Target, a PTS EIIA type-4 domain-containing protein from Lactobacillaceae: MLAIIVTGHGEFTRGILQSAEMIFGKAQKVMAVTLGPNESVEDLVNHYRVAIQSMQPVSELLFLVDLWGGAPFNAAQQVVAQAPEKYGLIAGLNLPMLIEALTIQDQPLELVVPHLVRAAQGGVRHLDLSAQDDDED

Starting design, an 85-residue minibinder: GEEEELRELRAWEEAILAELREDALELRRMVDKELRAEGASEEEIDEVRRQIREMYIVVVLIIRRRFRRMRREVTGDEGEDDDDQ

In silico complex, binder last:
Amino acid sequence: MLAIIVTGHGEFTRGILQSAEMIFGKAQKVMAVTLGPNESVEDLVNHYRVAIQSMQPVSELLFLVDLWGGAPFNAAQQVVAQAPEKYGLIAGLNLPMLIEALTIQDQPLELVVPHLVRAAQGGVRHLDLSAQDDDED
Amino acid sequence: GEEEELRELRAWEEAILAELREDALELRRMVDKELRAEGASEEEIDEVRRQIREMYIVVVLIIRRRFRRMRREVTGDEGEDDDDQ
């Protein structure tokens, strides 16, 4: 079973997880681990390691991060770098992505990641008045 | 009874939405601080604020839809799926 850490700034991502659990039911091997307003990236990395220990045995792990490039992203990236074939990271968390992750948590990480990226993108659409982003590689 | 259960559901919904709003404001404040410390432009900051607002709105709508469904289940109107009135 894939372990999942939902992470981000403050308590917002914890609220998203609570909402997903209202819909899907309480999930196993899923934890919200968030950056407090007075915490450092190093503090958050330590929180991730504690969370991973509490979820053992963990064979594969996926971070779902609020925003690309922020402090939680950088902290999660440090942990992923230690086990890049077994740990993954997706940024741009939304509620559809998280709900979908809970339904396919029994699948291997390599299948889950591209599926969740597609589900998140498919759940967020805008009227694109510029053609440059439609299908660029 | 039914009336008390509906009252409890509305109170629960309001509490969750109030907490979510405060958490979204905290997220925006923390991200604003990080982006400014990294020298982000006002345009970049505004784009991330829009992203945060969109995430928040989607979560609010889904929570409200779920609570409407739960209230329908209490009143016995549970045969209707997709009814969000």

The site combines a largely nonpolar helical surface on the target (Phe12, Ile16, Met22, Ile23, Leu95, Pro96) with loops that carry His9, Leu35 to Pro37, Asp66 and Leu67. The binder lays two helices across it. All structures and binding outcomes here come from computation, not measurement. Each candidate is built on the incumbent, the best design so far, and compared with it.

With R66E, the predicted association with the target improves greatly. Arg66, on the binder's second helix, only grazes the target's Ile23, whereas glutamate packs against it, and binder Leu20 gains a contact with target Gly15. The shorter side chain may fit this edge of the site better, though the contacts do not reveal what the charge reversal contributes. The candidate becomes the incumbent.

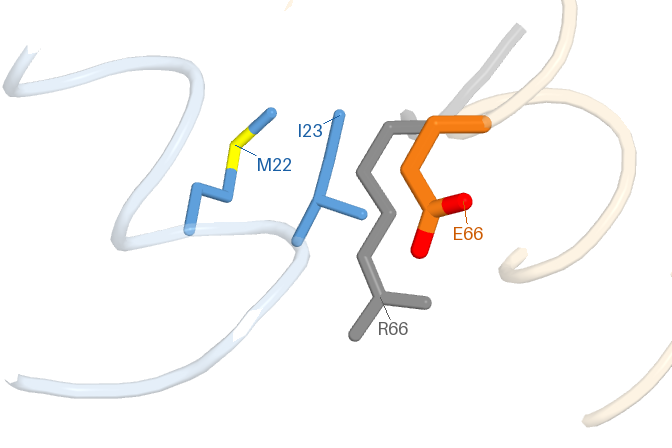
R66E near the target's Met22 and Ile23, with the old side chain in gray, the new one in orange and target residues in blue. These views use one predicted model apiece and draw its polar contacts as dashes; a bond that most other predictions lack is treated as absent in the text.

The F67P variant is predicted to bind far less strongly than the incumbent. Binder Phe67 rests on the target's Met22, and with proline in its place no reliable binding pose emerges. Proline removes the aromatic ring and lacks the amide hydrogen a helix needs, so both packing and backbone probably suffer. Phe67 stays.

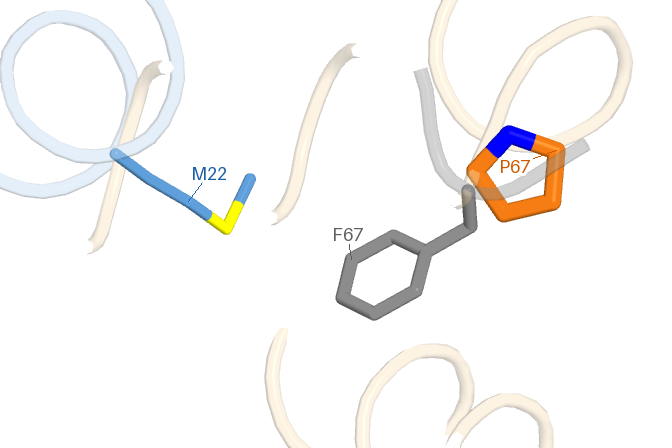
F67P, overlaid on the earlier design's pose, near the target's Met22.

Due to L27M, the modelled interaction is reinforced. Leu27, on the first helix, touches the target's His9 and Phe12. Methionine gives up His9 in this model but keeps Phe12 and reaches the target's Asp66 and Leu67, while binder Met30 picks up target Gly10 and Gly36. A flexible, unbranched chain seems better able to span the gap between helix and loop. Met27 is carried forward.

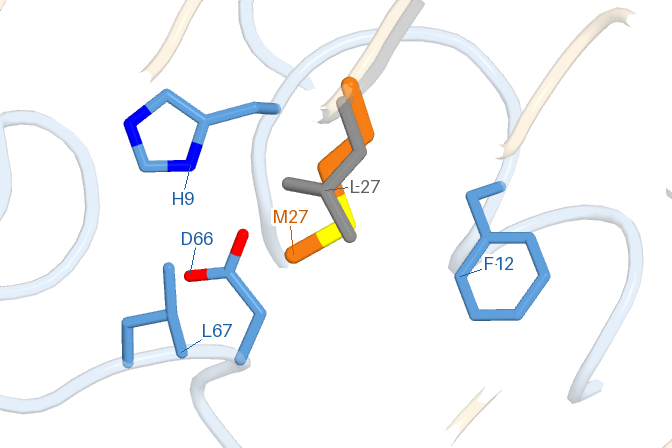
L27M among the target's His9, Phe12, Asp66 and Leu67.

With A24P, the computed association deteriorates sharply. Binder Ala24 sets its methyl group against the target's Phe12, and the proline variant cannot be placed with confidence. The likely cause is distortion of the first helix just where it crosses that ring. The substitution is dropped.

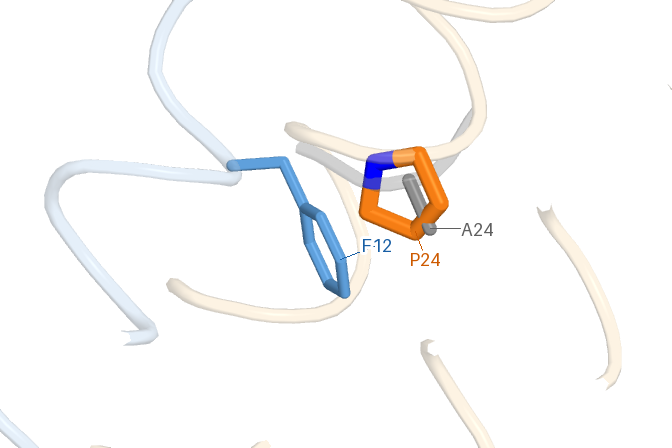
A24P, overlaid on the earlier design's pose, beside the target's Phe12.

The E34Y variant is also expected to bind much less strongly. Glu34, on the first helix, hydrogen-bonds to the target's His9 and to the backbone of Ala71, and packs on Gly70 and Ala71. Tyrosine keeps the packing but exchanges those bonds for one to target Asn74, and binder Met27 regains His9. These gains apparently cannot replace a carboxylate that ties two parts of the site together, and Glu34 remains.

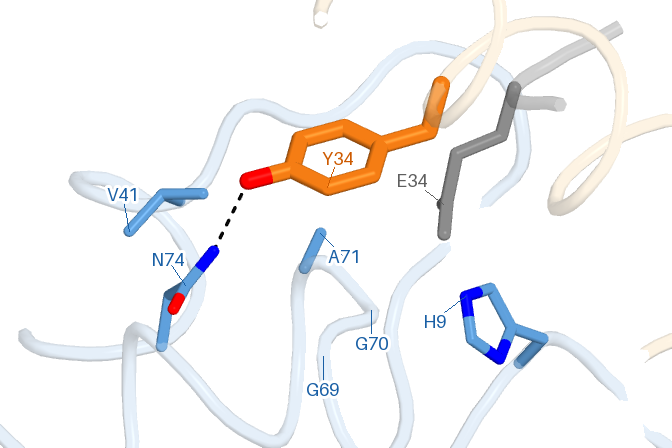
E34Y with the target's His9, Gly70, Ala71 and Asn74.

E66D severely undermines the predicted interaction. Aspartate still touches the target's Ile23, but the contact between binder Leu20 and target Gly15, which arrived with Glu66, disappears. Since both residues are acidic, charge alone cannot explain the advantage of glutamate. Its extra methylene and greater helix propensity are plausible reasons, and it is retained.

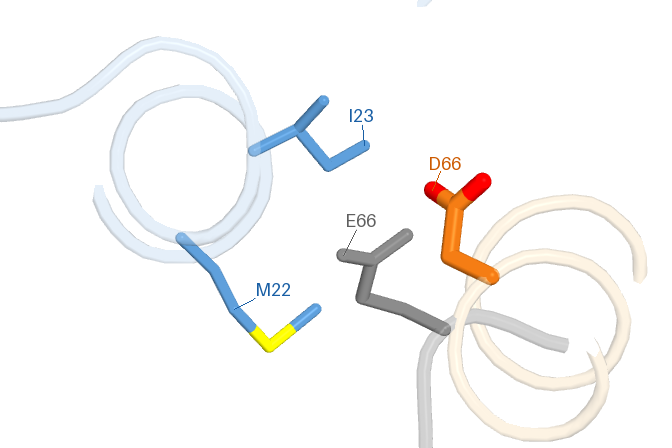
E66D near the target's Met22 and Ile23.

With M55R, the modelled association weakens greatly. Met55, on the second helix, packs against the target's Phe12 and Asp66, and arginine leaves no dependable pose. Although the aspartate might offer a charge partner, a guanidinium group is probably too bulky and too costly to desolvate beside Phe12. The incumbent stands.

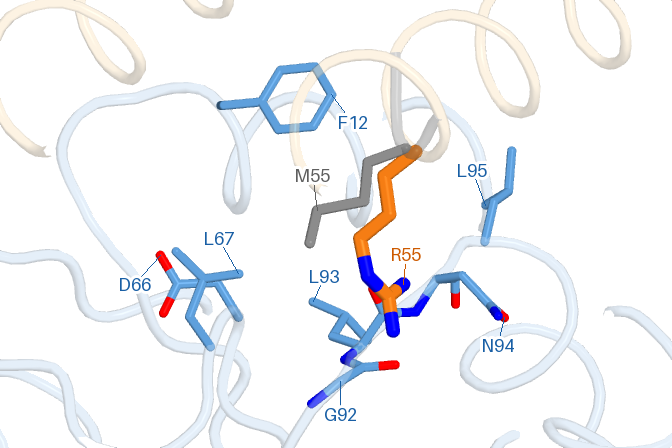
M55R, overlaid on the earlier design's pose, among the target's Phe12, Asp66, Leu67 and Leu95.

The D23P variant is predicted to bind about as strongly as the incumbent. Like aspartate, proline at this first-helix position touches the target's Glu11 and Phe12. Elsewhere the packing shifts: binder Ile16 gains target Met22 and Ile23, binder Ile63 moves from target Ser19 to Ile23, and binder Phe67 loses Met22. Removing an acid beside Glu11 may offset the backbone strain, but the contacts do not settle why proline is tolerated here and not one residue later. Asp23 stays in the incumbent.

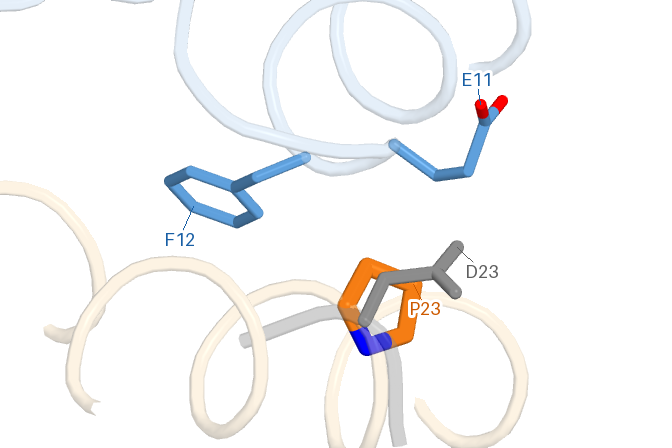
D23P beside the target's Glu11 and Phe12.

Due to F67L, the computed interaction is undermined. Leucine suits a helix, yet it only brushes the target's Met22, on which phenylalanine packs. This suggests that the ring itself matters, through its reach and the favorable pairing of an aromatic face with methionine sulfur. The binder keeps Phe67.

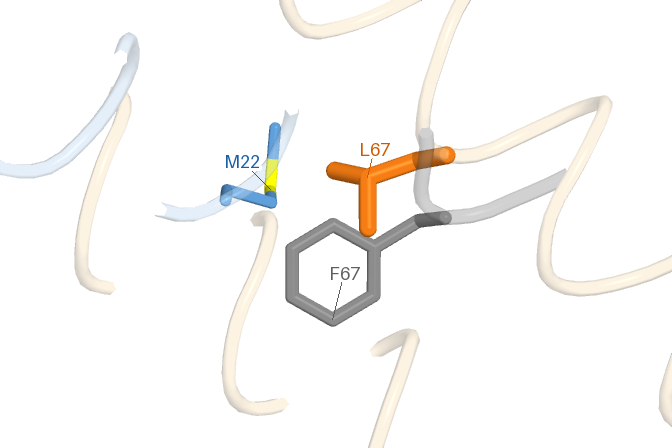
F67L near the target's Met22.

With V31S/I52F, the predicted association deteriorates badly. Binder Val31 touches the target's His9 and Leu67, and binder Ile52 meets the same leucine from the second helix. The double variant has no credible pose. Serine may strip away nonpolar cover, or phenylalanine may crowd the space, but the effects cannot be separated. Neither is kept.

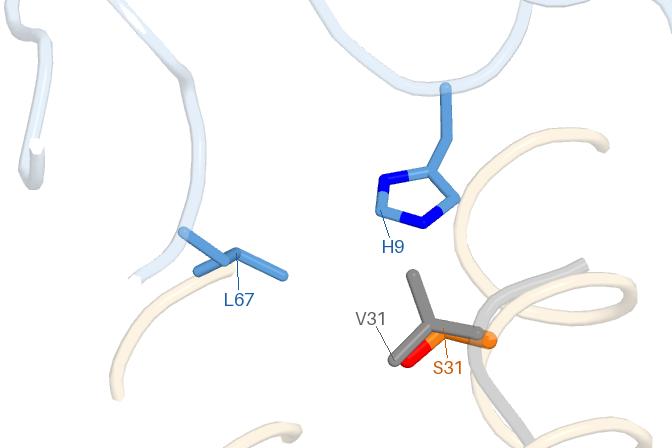
V31S, overlaid on the earlier design's pose, with the target's His9 and Leu67.

The D23E variant is expected to bind less strongly than the incumbent. Glutamate touches the target's Glu11 and Phe12 just as aspartate does, so the contacts do not explain the decline. One possibility is that the longer chain brings its negative charge closer to that of Glu11. The candidate is set aside.

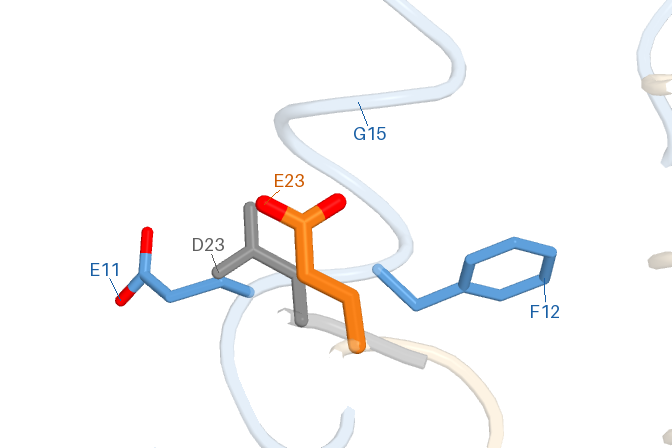
D23E with the target's Glu11, Phe12 and Gly15.

M30E heavily undermines the modelled interaction. Met30, on the first helix, nestles against the target's His9, Gly10, Leu35, Gly36 and Pro37, and with glutamate no convincing complex forms. This glycine-rich loop surface appears to suit a pliable nonpolar chain, whereas a carboxylate would shed water with little in return. Met30 stays.

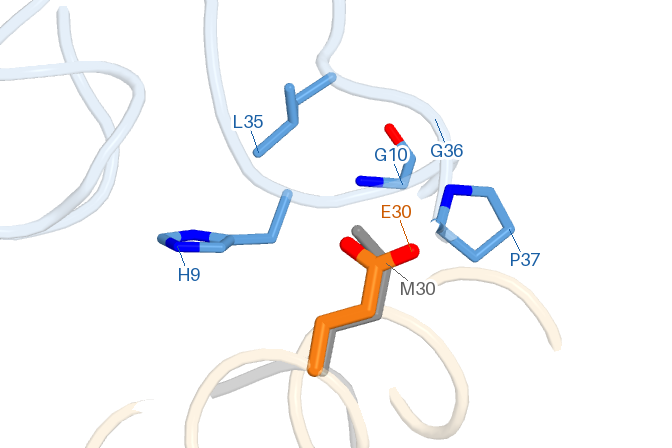
M30E, overlaid on the earlier design's pose, against the target's His9, Gly10 and Leu35 to Pro37.

With D23G/I62M, the computed association improves. Binder Gly23 loses the target's Glu11 and scarcely meets Phe12. On the second helix, Met62 keeps the contacts of isoleucine with target Leu95 and Pro96 and extends to target Ile23, while binder Met30 loses Gly10. Relief of repulsion from Glu11 and broader nonpolar packing are both plausible, but neither substitution is tested alone, so the credit is the pair's. Both enter the incumbent.

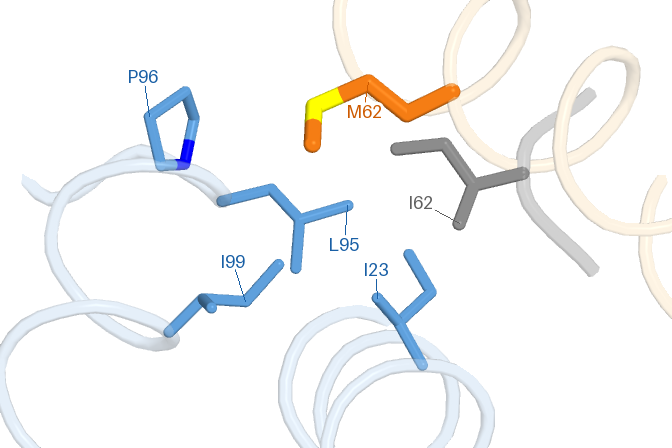
I62M among the target's Ile23, Leu95, Pro96 and Ile99.

The E34I/E54T variant is predicted to bind far less strongly, and its pose is uncertain. Isoleucine cannot make the hydrogen bonds that binder Glu34 forms with the target's His9 and Ala71, while binder Glu54, on the second helix, has no lasting target contact to lose. Position 34 is the likelier cause, in keeping with the tyrosine result, though threonine could also weaken its helix. Both glutamates remain.

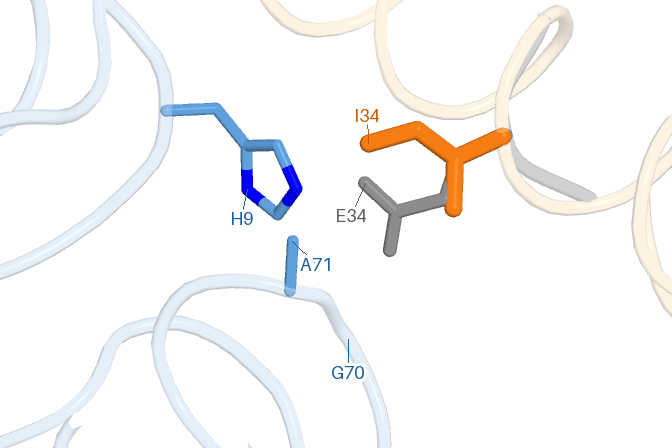
E34I, overlaid on the earlier design's pose, near the target's His9, Gly70 and Ala71.

Due to M30T, the expected interaction is greatly weakened. Methionine covers the target's His9 and Leu35 to Pro37, and threonine yields no trustworthy pose. Threonine is neutral, so the trouble at this position goes beyond charge. Together with the glutamate result, this implies a need for both length and nonpolar character, and Met30 is again retained.

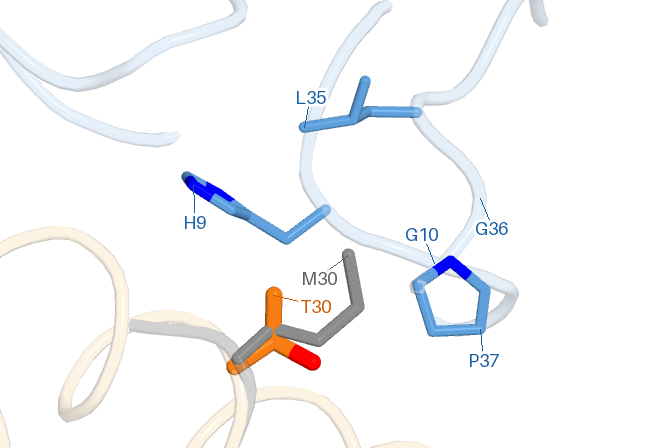
M30T, overlaid on the earlier design's pose, against the target's His9, Gly10 and Leu35 to Pro37.

With A24V/M62F, the modelled association deteriorates. Binder Val24 touches the target's Phe12 as alanine does. Binder Phe62 keeps target Ile23 and Leu95 but trades Pro96 for Ile99, and binder Glu66 loses target Met22. Added bulk at either position may disturb the seating of the helices, though this pair cannot show which is responsible. The incumbent is unchanged.

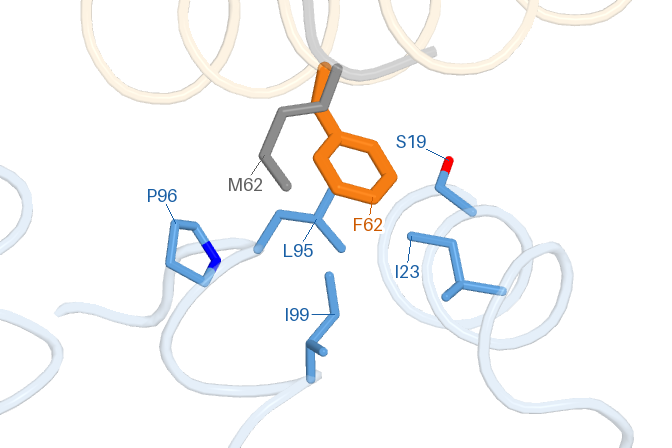
M62F among the target's Ser19, Ile23, Leu95, Pro96 and Ile99.

The I57F variant is predicted to bind about as strongly as the incumbent. Neither residue at this second-helix position makes a persistent contact with the target, so the ring presumably has little to contribute. The substitution is not adopted.

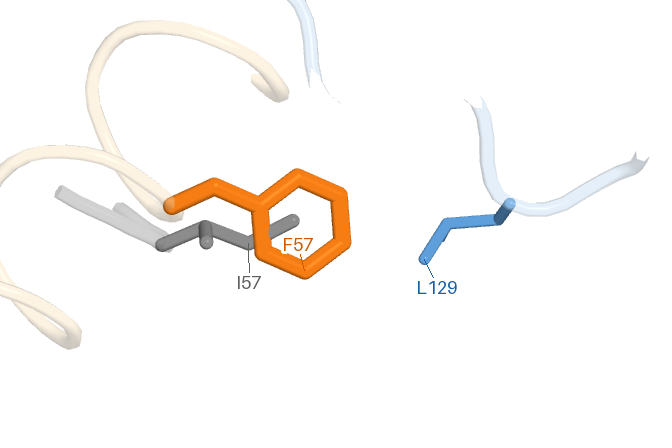
I57F with the target's Leu129.

The best design overall carries D23G/L27M/I62M/R66E. It is predicted to bind far better than the starting design, and its interface is modelled with confidence.

Final design: GEEEELRELRAWEEAILAELREGALEMRRMVDKELRAEGASEEEIDEVRRQIREMYIVVVLMIRREFRRMRREVTGDEGEDDDDQ

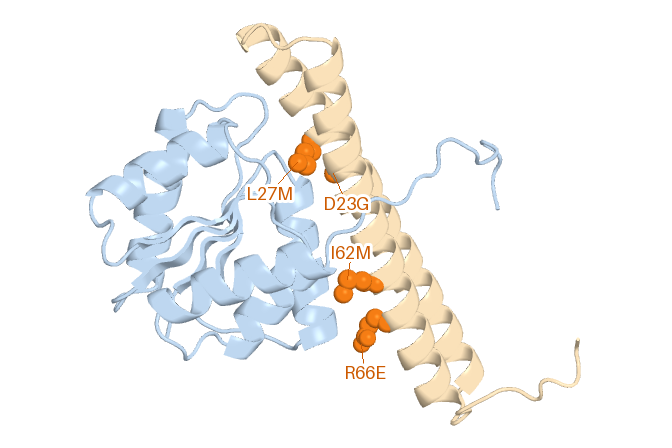
The final complex, with the target in pale blue, the binder in pale orange and the side chains that differ from the start as orange spheres.

The predictions favor a binder that surrounds the target's Phe12 with nonpolar side chains, here Leu20, Ala24, Met27, Met55 and Tyr56. Flexible methionines suit the uneven parts of the site: position 27 reaches the target's Asp66 and Leu67, position 30 covers His9 and Leu35 to Pro37, and position 62, on the evidence of paired substitutions only, spans Ile23, Leu95 and Pro96. Glutamate is preferred at binder position 34, where it hydrogen-bonds to target His9 and the Ala71 backbone, and at position 66, where it lies against target Met22 and Ile23. An aromatic ring at binder position 67 suits that same Met22.

The predictions disfavor proline at binder positions 24 and 67, polar or charged replacements for Met30 and Met55, loss of the Glu34 carboxylate, and shortening of Glu66 or Phe67. They also caution against changing Val31 and Ile52 together, or enlarging positions 24 and 62 together. Binder position 23 can do without an acid and is better without a longer one, perhaps because it faces the target's Glu11.